# Fitting a minibinder to the helices of a DUF2384 protein

How do you cover a greasy patch that has charged residues around its edge? A binder needs nonpolar side chains of the right shape, yet it has to leave each nearby charge with either water or a partner. That is the problem posed by this largely helical site on a DUF2384 domain-containing protein from Verrucomicrobiaceae.

Target sequence: MDHWLEVLRHFGLKASAAAGSSFRQVREAMRLGVPRGAFEQLRADLGVSTEELAEILGIPTRTLARRTERFKPDESERLLRVGSVVAKAADVLEDPVAARRWMTQPKRALGGLTPLRCCDTEIGAREVEALLGRIEHGVFS

The starting design is a 63-residue minibinder with an opening loop and two helices: MSEKYKGFSKFMLVILLFYFKLALLVYKEAGDNSERTKRIIKFLEEQIEEIEEAIKEKKEEMQ

Here is the predicted structure of the unmutated complex.
Amino acid sequence: MDHWLEVLRHFGLKASAAAGSSFRQVREAMRLGVPRGAFEQLRADLGVSTEELAEILGIPTRTLARRTERFKPDESERLLRVGSVVAKAADVLEDPVAARRWMTQPKRALGGLTPLRCCDTEIGAREVEALLGRIEHGVFS
Amino acid sequence: MSEKYKGFSKFMLVILLFYFKLALLVYKEAGDNSERTKRIIKFLEEQIEEIEEAIKEKKEEMQ
């Protein structure tokens, strides 16, 4: 939560008072915890197994079984990290199917890892975002 | 387009859009039929539309 909350706080500092009010509602919703349905939607979007996504998120299988309604804050932050990278990929590639394929195929620029695998850490997710930025601006990896 | 999103890069708007849509899901799945929750949902839907328009405008500026 701290990484994305810091990003949201930064946006609030640059936005008008009305935009700041908008961020409060988002922040309050994130404090409640990301719902189980968001995990299932992300898994379906990526075309991976429950076990594979749980591994990327660092959520043990036994713990995942207990998350019938909502995730804890740290689990929610990791899900948001992956989800935001997928959203960025879909925007850059202008095609959700292309984004799914891109996220799950090994990349030389990522040392042979898939972009999805790299998102198991904050640093790896930042590298994936940087790679997407280079693609958007016409610089190949 | 709303003034509140003019100062954001396209990258930041895409991230905000993801977060606002997820917040909307949170309130819809809460199962709360209160008037407060209905107003929050409507407010979030309005913000999502504004952010989507701002993203469209940023894409046009890049062309």

All structures and binding effects here are computed, not measured, so they may be mistaken. Each mutant is made from the best design so far, called the reference, and compared with it. Edits always refer to binder residues.

## The nonpolar face of helix 1

What does I15M do to binding, given that the binder's I15 rests against target W4? The predicted effect is negative, and the starting design remains the reference. The mutant has no reliable placement on the target, so there are no new contacts to read. Perhaps flexible methionine fits less well than a compact side chain that branches close to the backbone.

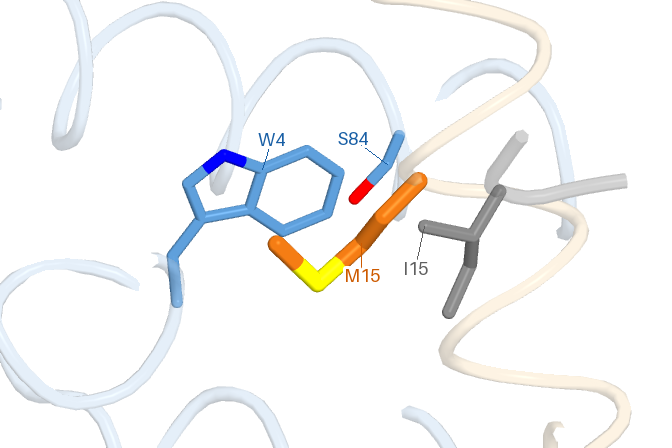
I15M beside target W4 and S84, with the old side chain in gray, the new one in orange and target residues in blue. In every panel, a dashed line is a polar contact in that particular model; some don't hold up in repeat predictions, and the text doesn't count them.

Could F18L, Y19I, A30W and M62Y together weaken the interaction? Binder F18 covers target L80, G83, S84 and A87, while Y19 meets target W4 and L80, A30 grazes target R70, and M62 in helix 2 touches target E136. Yes, weaker binding is predicted, and the edits are dropped. No dependable complex emerges. Removing two aromatic rings may cost nonpolar contact, but no single edit can be blamed.

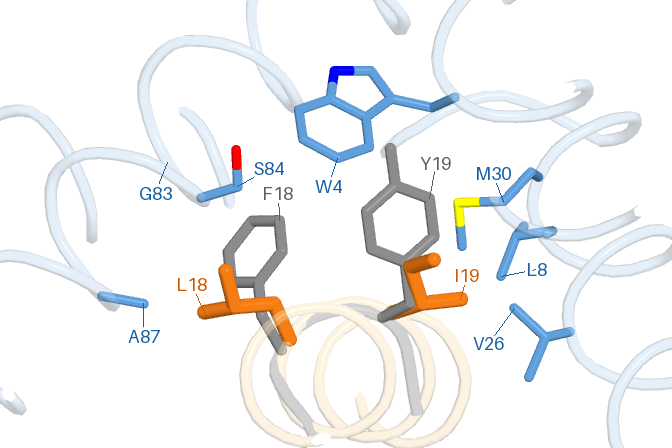
F18L and Y19I laid onto the reference pose, near target W4, L8, V26, M30, G83, S84 and A87.

Does L25K raise binding, by replacing a leucine that lies against target P35 and A38? It doesn't; predicted binding falls, and the leucine stays. The mutant's position is uncertain, but proline and alanine side chains offer nothing to a charge, so lysine may shed water without compensation.

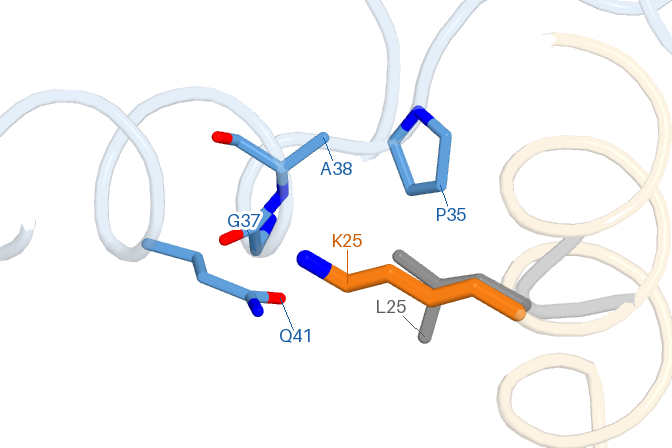
L25K laid onto the reference pose, beside target P35, G37, A38 and Q41.

How would you describe the impact of Y19W alone, which enlarges the ring touching target W4 and L80? Negative, according to the prediction, so the reference stands. No convincing bound arrangement appears. One possibility is that tryptophan's double ring is too bulky for this part of the interface.

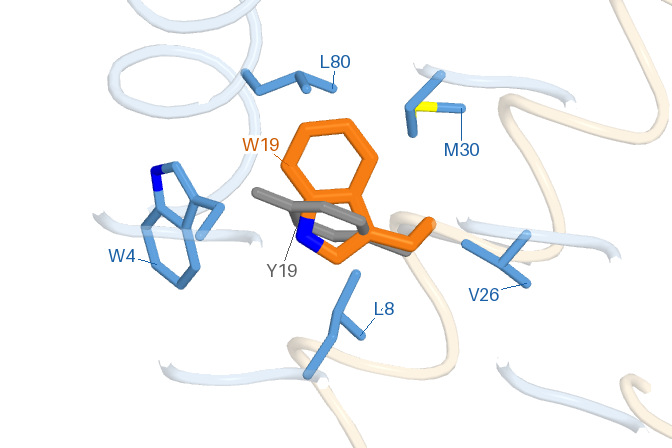
Y19W laid onto the reference pose, among target W4, L8, V26, M30 and L80.

## The opening loop and helix 2

Could S9E, at a loop serine with no lasting target contact, weaken the interaction? Unlikely; it is predicted to strengthen it greatly, and this mutant becomes the reference.

The glutamate has no lasting contact either. Elsewhere, binder V26 gains target G33 and V34, and binder Y27 hydrogen-bonds to the backbone of target Q25, while binder K4 and F11 lose contacts. The charge may influence how the binder sits, but local contacts do not explain the gain.

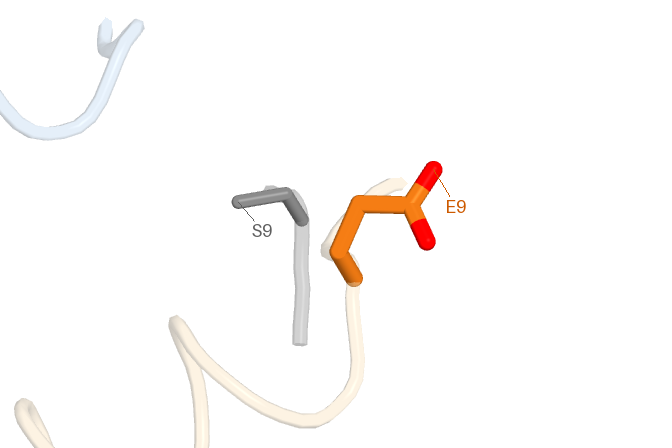
S9E, with no target residue close enough to be drawn.

Does F43E raise binding, by exchanging a helix 2 ring that leans on target S22 for an acid? In the prediction it does, and the edit joins S9E in the reference. Binder E43 hydrogen-bonds to target Q25, which suggests that this polar edge suits a hydrogen-bond acceptor better than a greasy ring. The loop adjusts too: binder Y5 and F8 take over from K4 against target A18, and the backbone of binder G7 hydrogen-bonds to target K14.

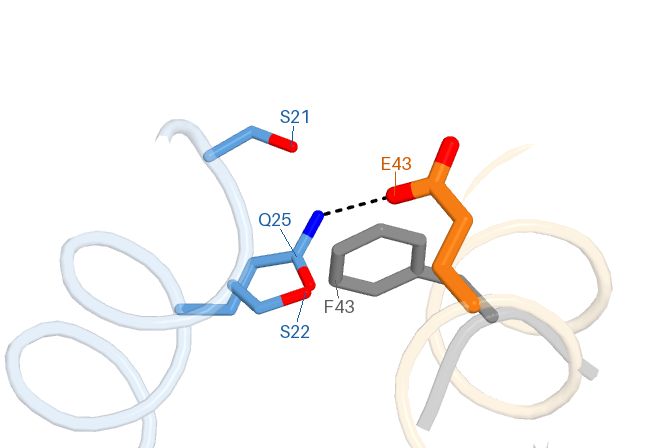
F43E beside target S21, S22 and Q25.

## Along helix 1 and its flanks

What is the combined impact of Y5R, F11Y, L25V and L44I? Binder Y5, F11 and L25 touch target A18, K88 and P35 respectively, and binder L44 skims target S22 and Q25. The computed effect is strongly negative, and none of the edits is kept. The complex is too uncertain to reveal why, although a shorter side chain at binder position 25 might struggle to reach the proline.

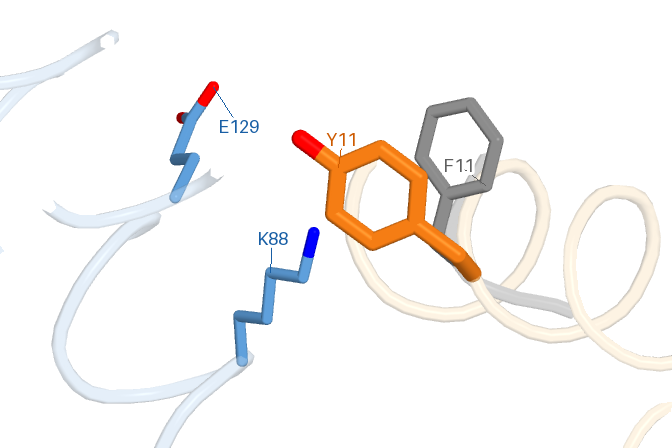
The binder's F11Y edit beside target K88 and E129.

Could K10Y, F11W, L16W and Q47N loosen the complex? Binder K10 forms salt bridges with target D91 and E136, and binder F11 meets target K88. Binder L16 nestles among target F11, A15 and F23, while binder Q47 touches target S22. Yes, binding is expected to be much weaker, so the reference holds. The mutant cannot be placed with confidence. Losing lysine's charge and making room for two tryptophans are both plausible costs.

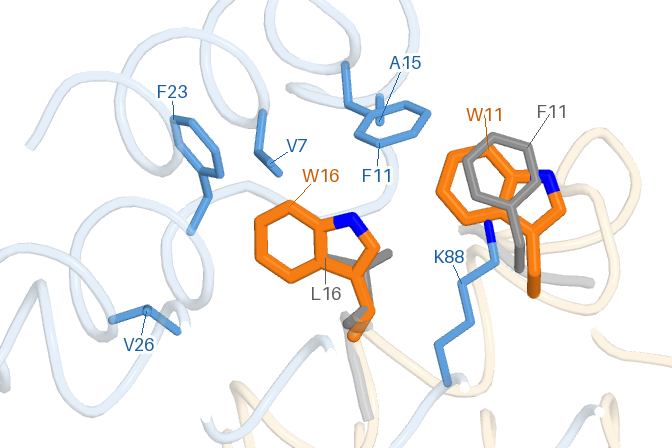
L16W and F11W with target V7, F11, A15, F23, V26 and K88.

Do L16M, Y19I, F20W and V26T raise binding? Besides the L16 contacts just described, binder Y19 now touches target F11, F23, V26 and L80. Binder F20 meets target A19, S22 and V26, and binder V26 sits against target A29, L32, G33 and V34. They don't; modelled binding drops, and the set is discarded.

Binder M16 has no stable partner, I19 moves to target W4 and L8, W20 meets target F23 and V26, and T26 keeps only target A29 and L32. Threonine resembles valine in shape, but its hydroxyl may be unwelcome in this nonpolar niche. The other edits could matter as much.

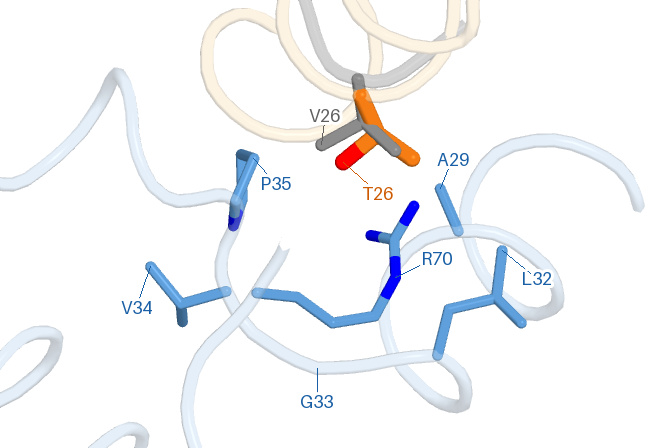
V26T among target A29, L32, G33, V34, P35 and R70.

How do K4Y, L16V, R36K and L44Q affect binding? Binder K4 brushes target A18, L16 contacts target F11, A15 and F23, R36 forms a salt bridge with target E28, and L44 skims target S22 and Q25. Very negatively, by prediction, and the reference is unchanged.

The binder shifts on the target. Its Y4 reaches target H137, V16 meets target W4 and V7, and Q44 hydrogen-bonds to target S22. However, binder K36 does not keep the salt bridge, and the loop loses contacts with target K14 and A18. The new contacts apparently fail to repay those losses.

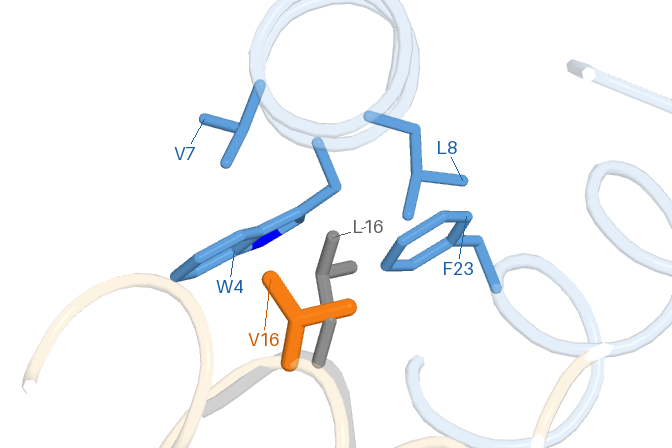
L16V near target W4, V7, L8 and F23, with the old binder laid onto the new pose.

Might G7M, E29D, L44A and Q47D weaken the interaction? Binder G7 makes the backbone hydrogen bond to target K14, E29 rests on target P35, L44 lightly touches target S22 and Q25, and Q47 contacts target S22. Yes, a large loss is predicted, and these edits are left behind. With no trustworthy structure, the cause stays open. The loop may need glycine's flexibility, or the three shortened side chains may leave gaps.

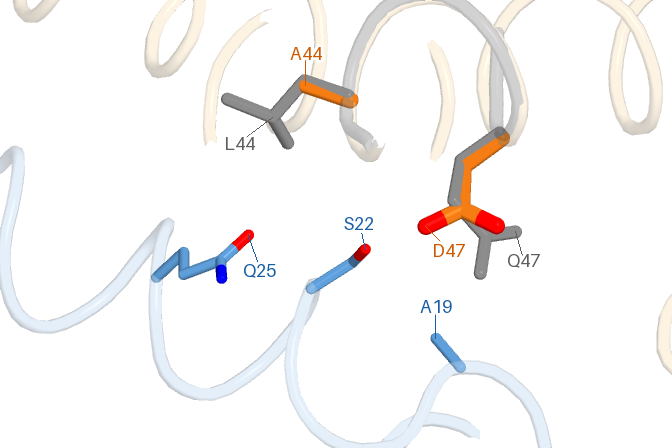
Q47D and L44A laid onto the reference pose, near target A19, S22 and Q25.

## From the loop into helix 1

Does F8D alone raise binding, where the loop's phenylalanine lies across target K14, A15 and A18? It doesn't; computed binding falls sharply, and the phenylalanine stays. Aspartate finds no consistent partner. Binder Y5 and G7 lose their holds on target A18 and K14, although binder L16 gains target W4. The ring probably anchors the loop by covering two alanines and the hydrocarbon stem of a lysine, which a small acid cannot do.

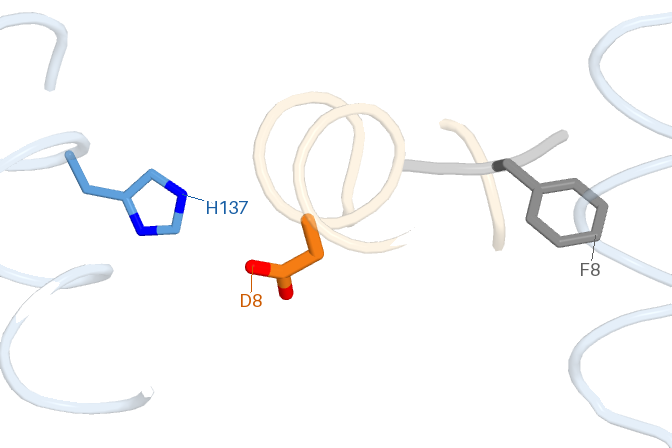
F8D with target H137, the old binder laid onto the new pose.

How would you describe the impact of F11S with Y19A? These remove one binder ring from target K88 and another from target F11, F23, V26 and L80. Positive, the prediction says, and both edits enter the reference.

Binder S11 still touches target K88 and adds a hydrogen bond to target E136, while A19 retains only target V26. Binder I15 gains target K88, though the salt bridges from binder K10 to target E136 and binder K59 to target D91 disappear. Smaller side chains may let the helix seat more comfortably, which would fit the result for Y19W, but neither edit can take the credit alone.

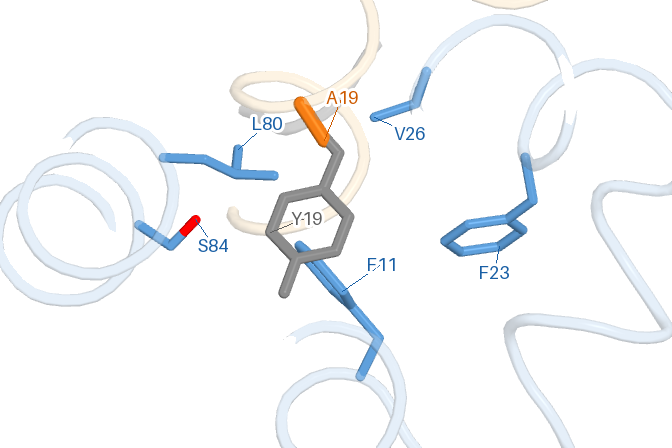
Y19A among target F11, F23, V26, L80 and S84.

Could M12F, V14A, E29S and A30L weaken binding? Binder M12 touches target F11, and V14 meets target A87 and D91. Binder E29 rests on target P35 and makes a backbone hydrogen bond to target R70, which binder A30 only grazes. Unlikely; the expected result is stronger binding, and all four are carried forward.

Binder F12 now sets a ring against target F11, and A14 keeps target D91. Binder S29 preserves the glutamate's contacts and adds another hydrogen bond to target R70, while L30 just brushes target L32 and R70. The aromatic pairing and the added bond are plausible contributors, though they are never tested separately.

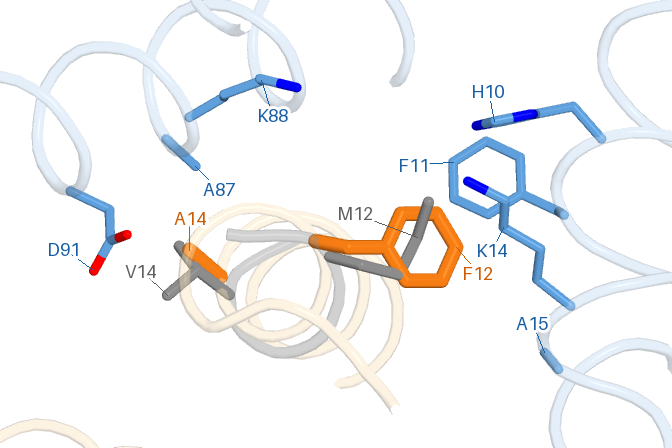
M12F and V14A with target H10, F11, K14, A15, A87, K88 and D91.

Does I15T raise binding, now that the isoleucine touches target F11, S84 and K88? It doesn't; predicted binding is about flat, and the reference keeps isoleucine. Threonine holds target S84 and K88 and trades target F11 for W4. Like isoleucine, it branches next to the backbone, which may explain why it is tolerated where methionine, in an earlier reference, is not.

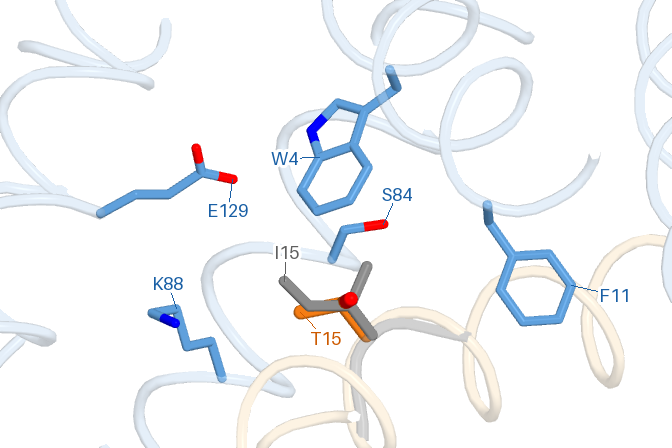
I15T near target W4, F11, S84, K88 and E129.

What is the effect of F8D, S11T, F18I and I40V together? Binder F8 covers target K14, A15 and A18, and S11 touches target K88 while hydrogen-bonding to target D91 and E136. Binder F18 lies on target L80, G83 and A87, and I40 meets target Q25. The modelled effect is strongly negative, so the reference stays.

Binder D8 touches target F11 instead, and T11 keeps target K88 and D91 but loses E136. Binder I18 no longer reaches target L80, while V40 still meets target Q25. F8D is a likely culprit, given its earlier result alone, though the others may add to the loss.

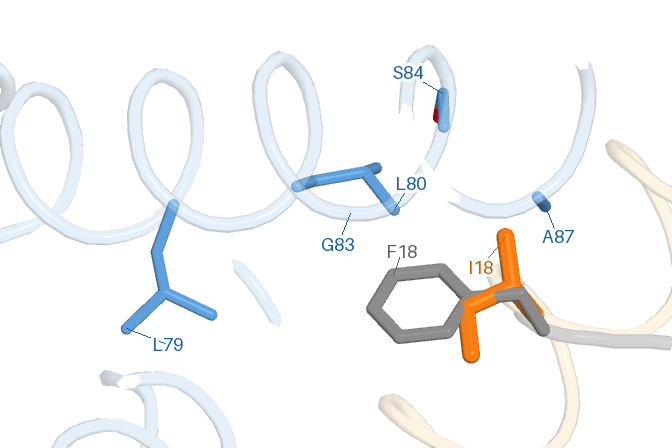
F18I beside target L79, L80, G83, S84 and A87.

## What this target wants from a binder

The best design carries S9E, F11S, M12F, V14A, Y19A, E29S, A30L and F43E. It is predicted to bind far better than the start, with a confidently modelled interface.

Final sequence: MSEKYKGFEKSFLAILLFAFKLALLVYKSLGDNSERTKRIIKELEEQIEEIEEAIKEKKEEMQ

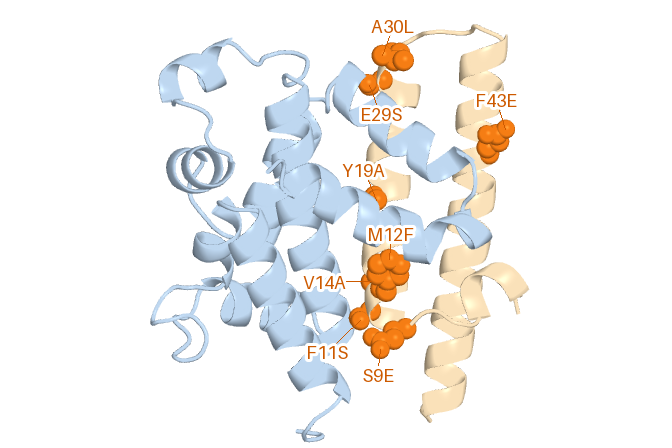
The whole final complex, with the target in pale blue, the binder in pale orange and side chains that differ from the start as orange spheres.

The predictions favor a nonpolar stripe along helix 1. Binder F12, I15 and L16 gather around target F11, and binder F18 covers target L80, G83 and A87. Further along, binder F20, L22, A23, L25 and V26 meet the surface around target V26, M30, V34 and P35. In the loop, the predictions favor a ring at binder position 8 against target K14, A15 and A18.

Around the edge they favor polar partners: binder K10 for target D91, S11 for target E136, S29 for target R70, R36 for target E28 and E43 for target Q25. Of these, only E43 is tested alone. Glutamate at binder position 9 brings a large predicted gain for unclear reasons. In the final complex it hydrogen-bonds to target H137 but also sits near the like charge of target E136.

The predictions argue against aspartate at binder position 8, methionine at 15, tryptophan at 19 and lysine at 25. They also prefer small residues at binder positions 11 and 19, taken as a pair, so extra bulk on this face should not be assumed to help.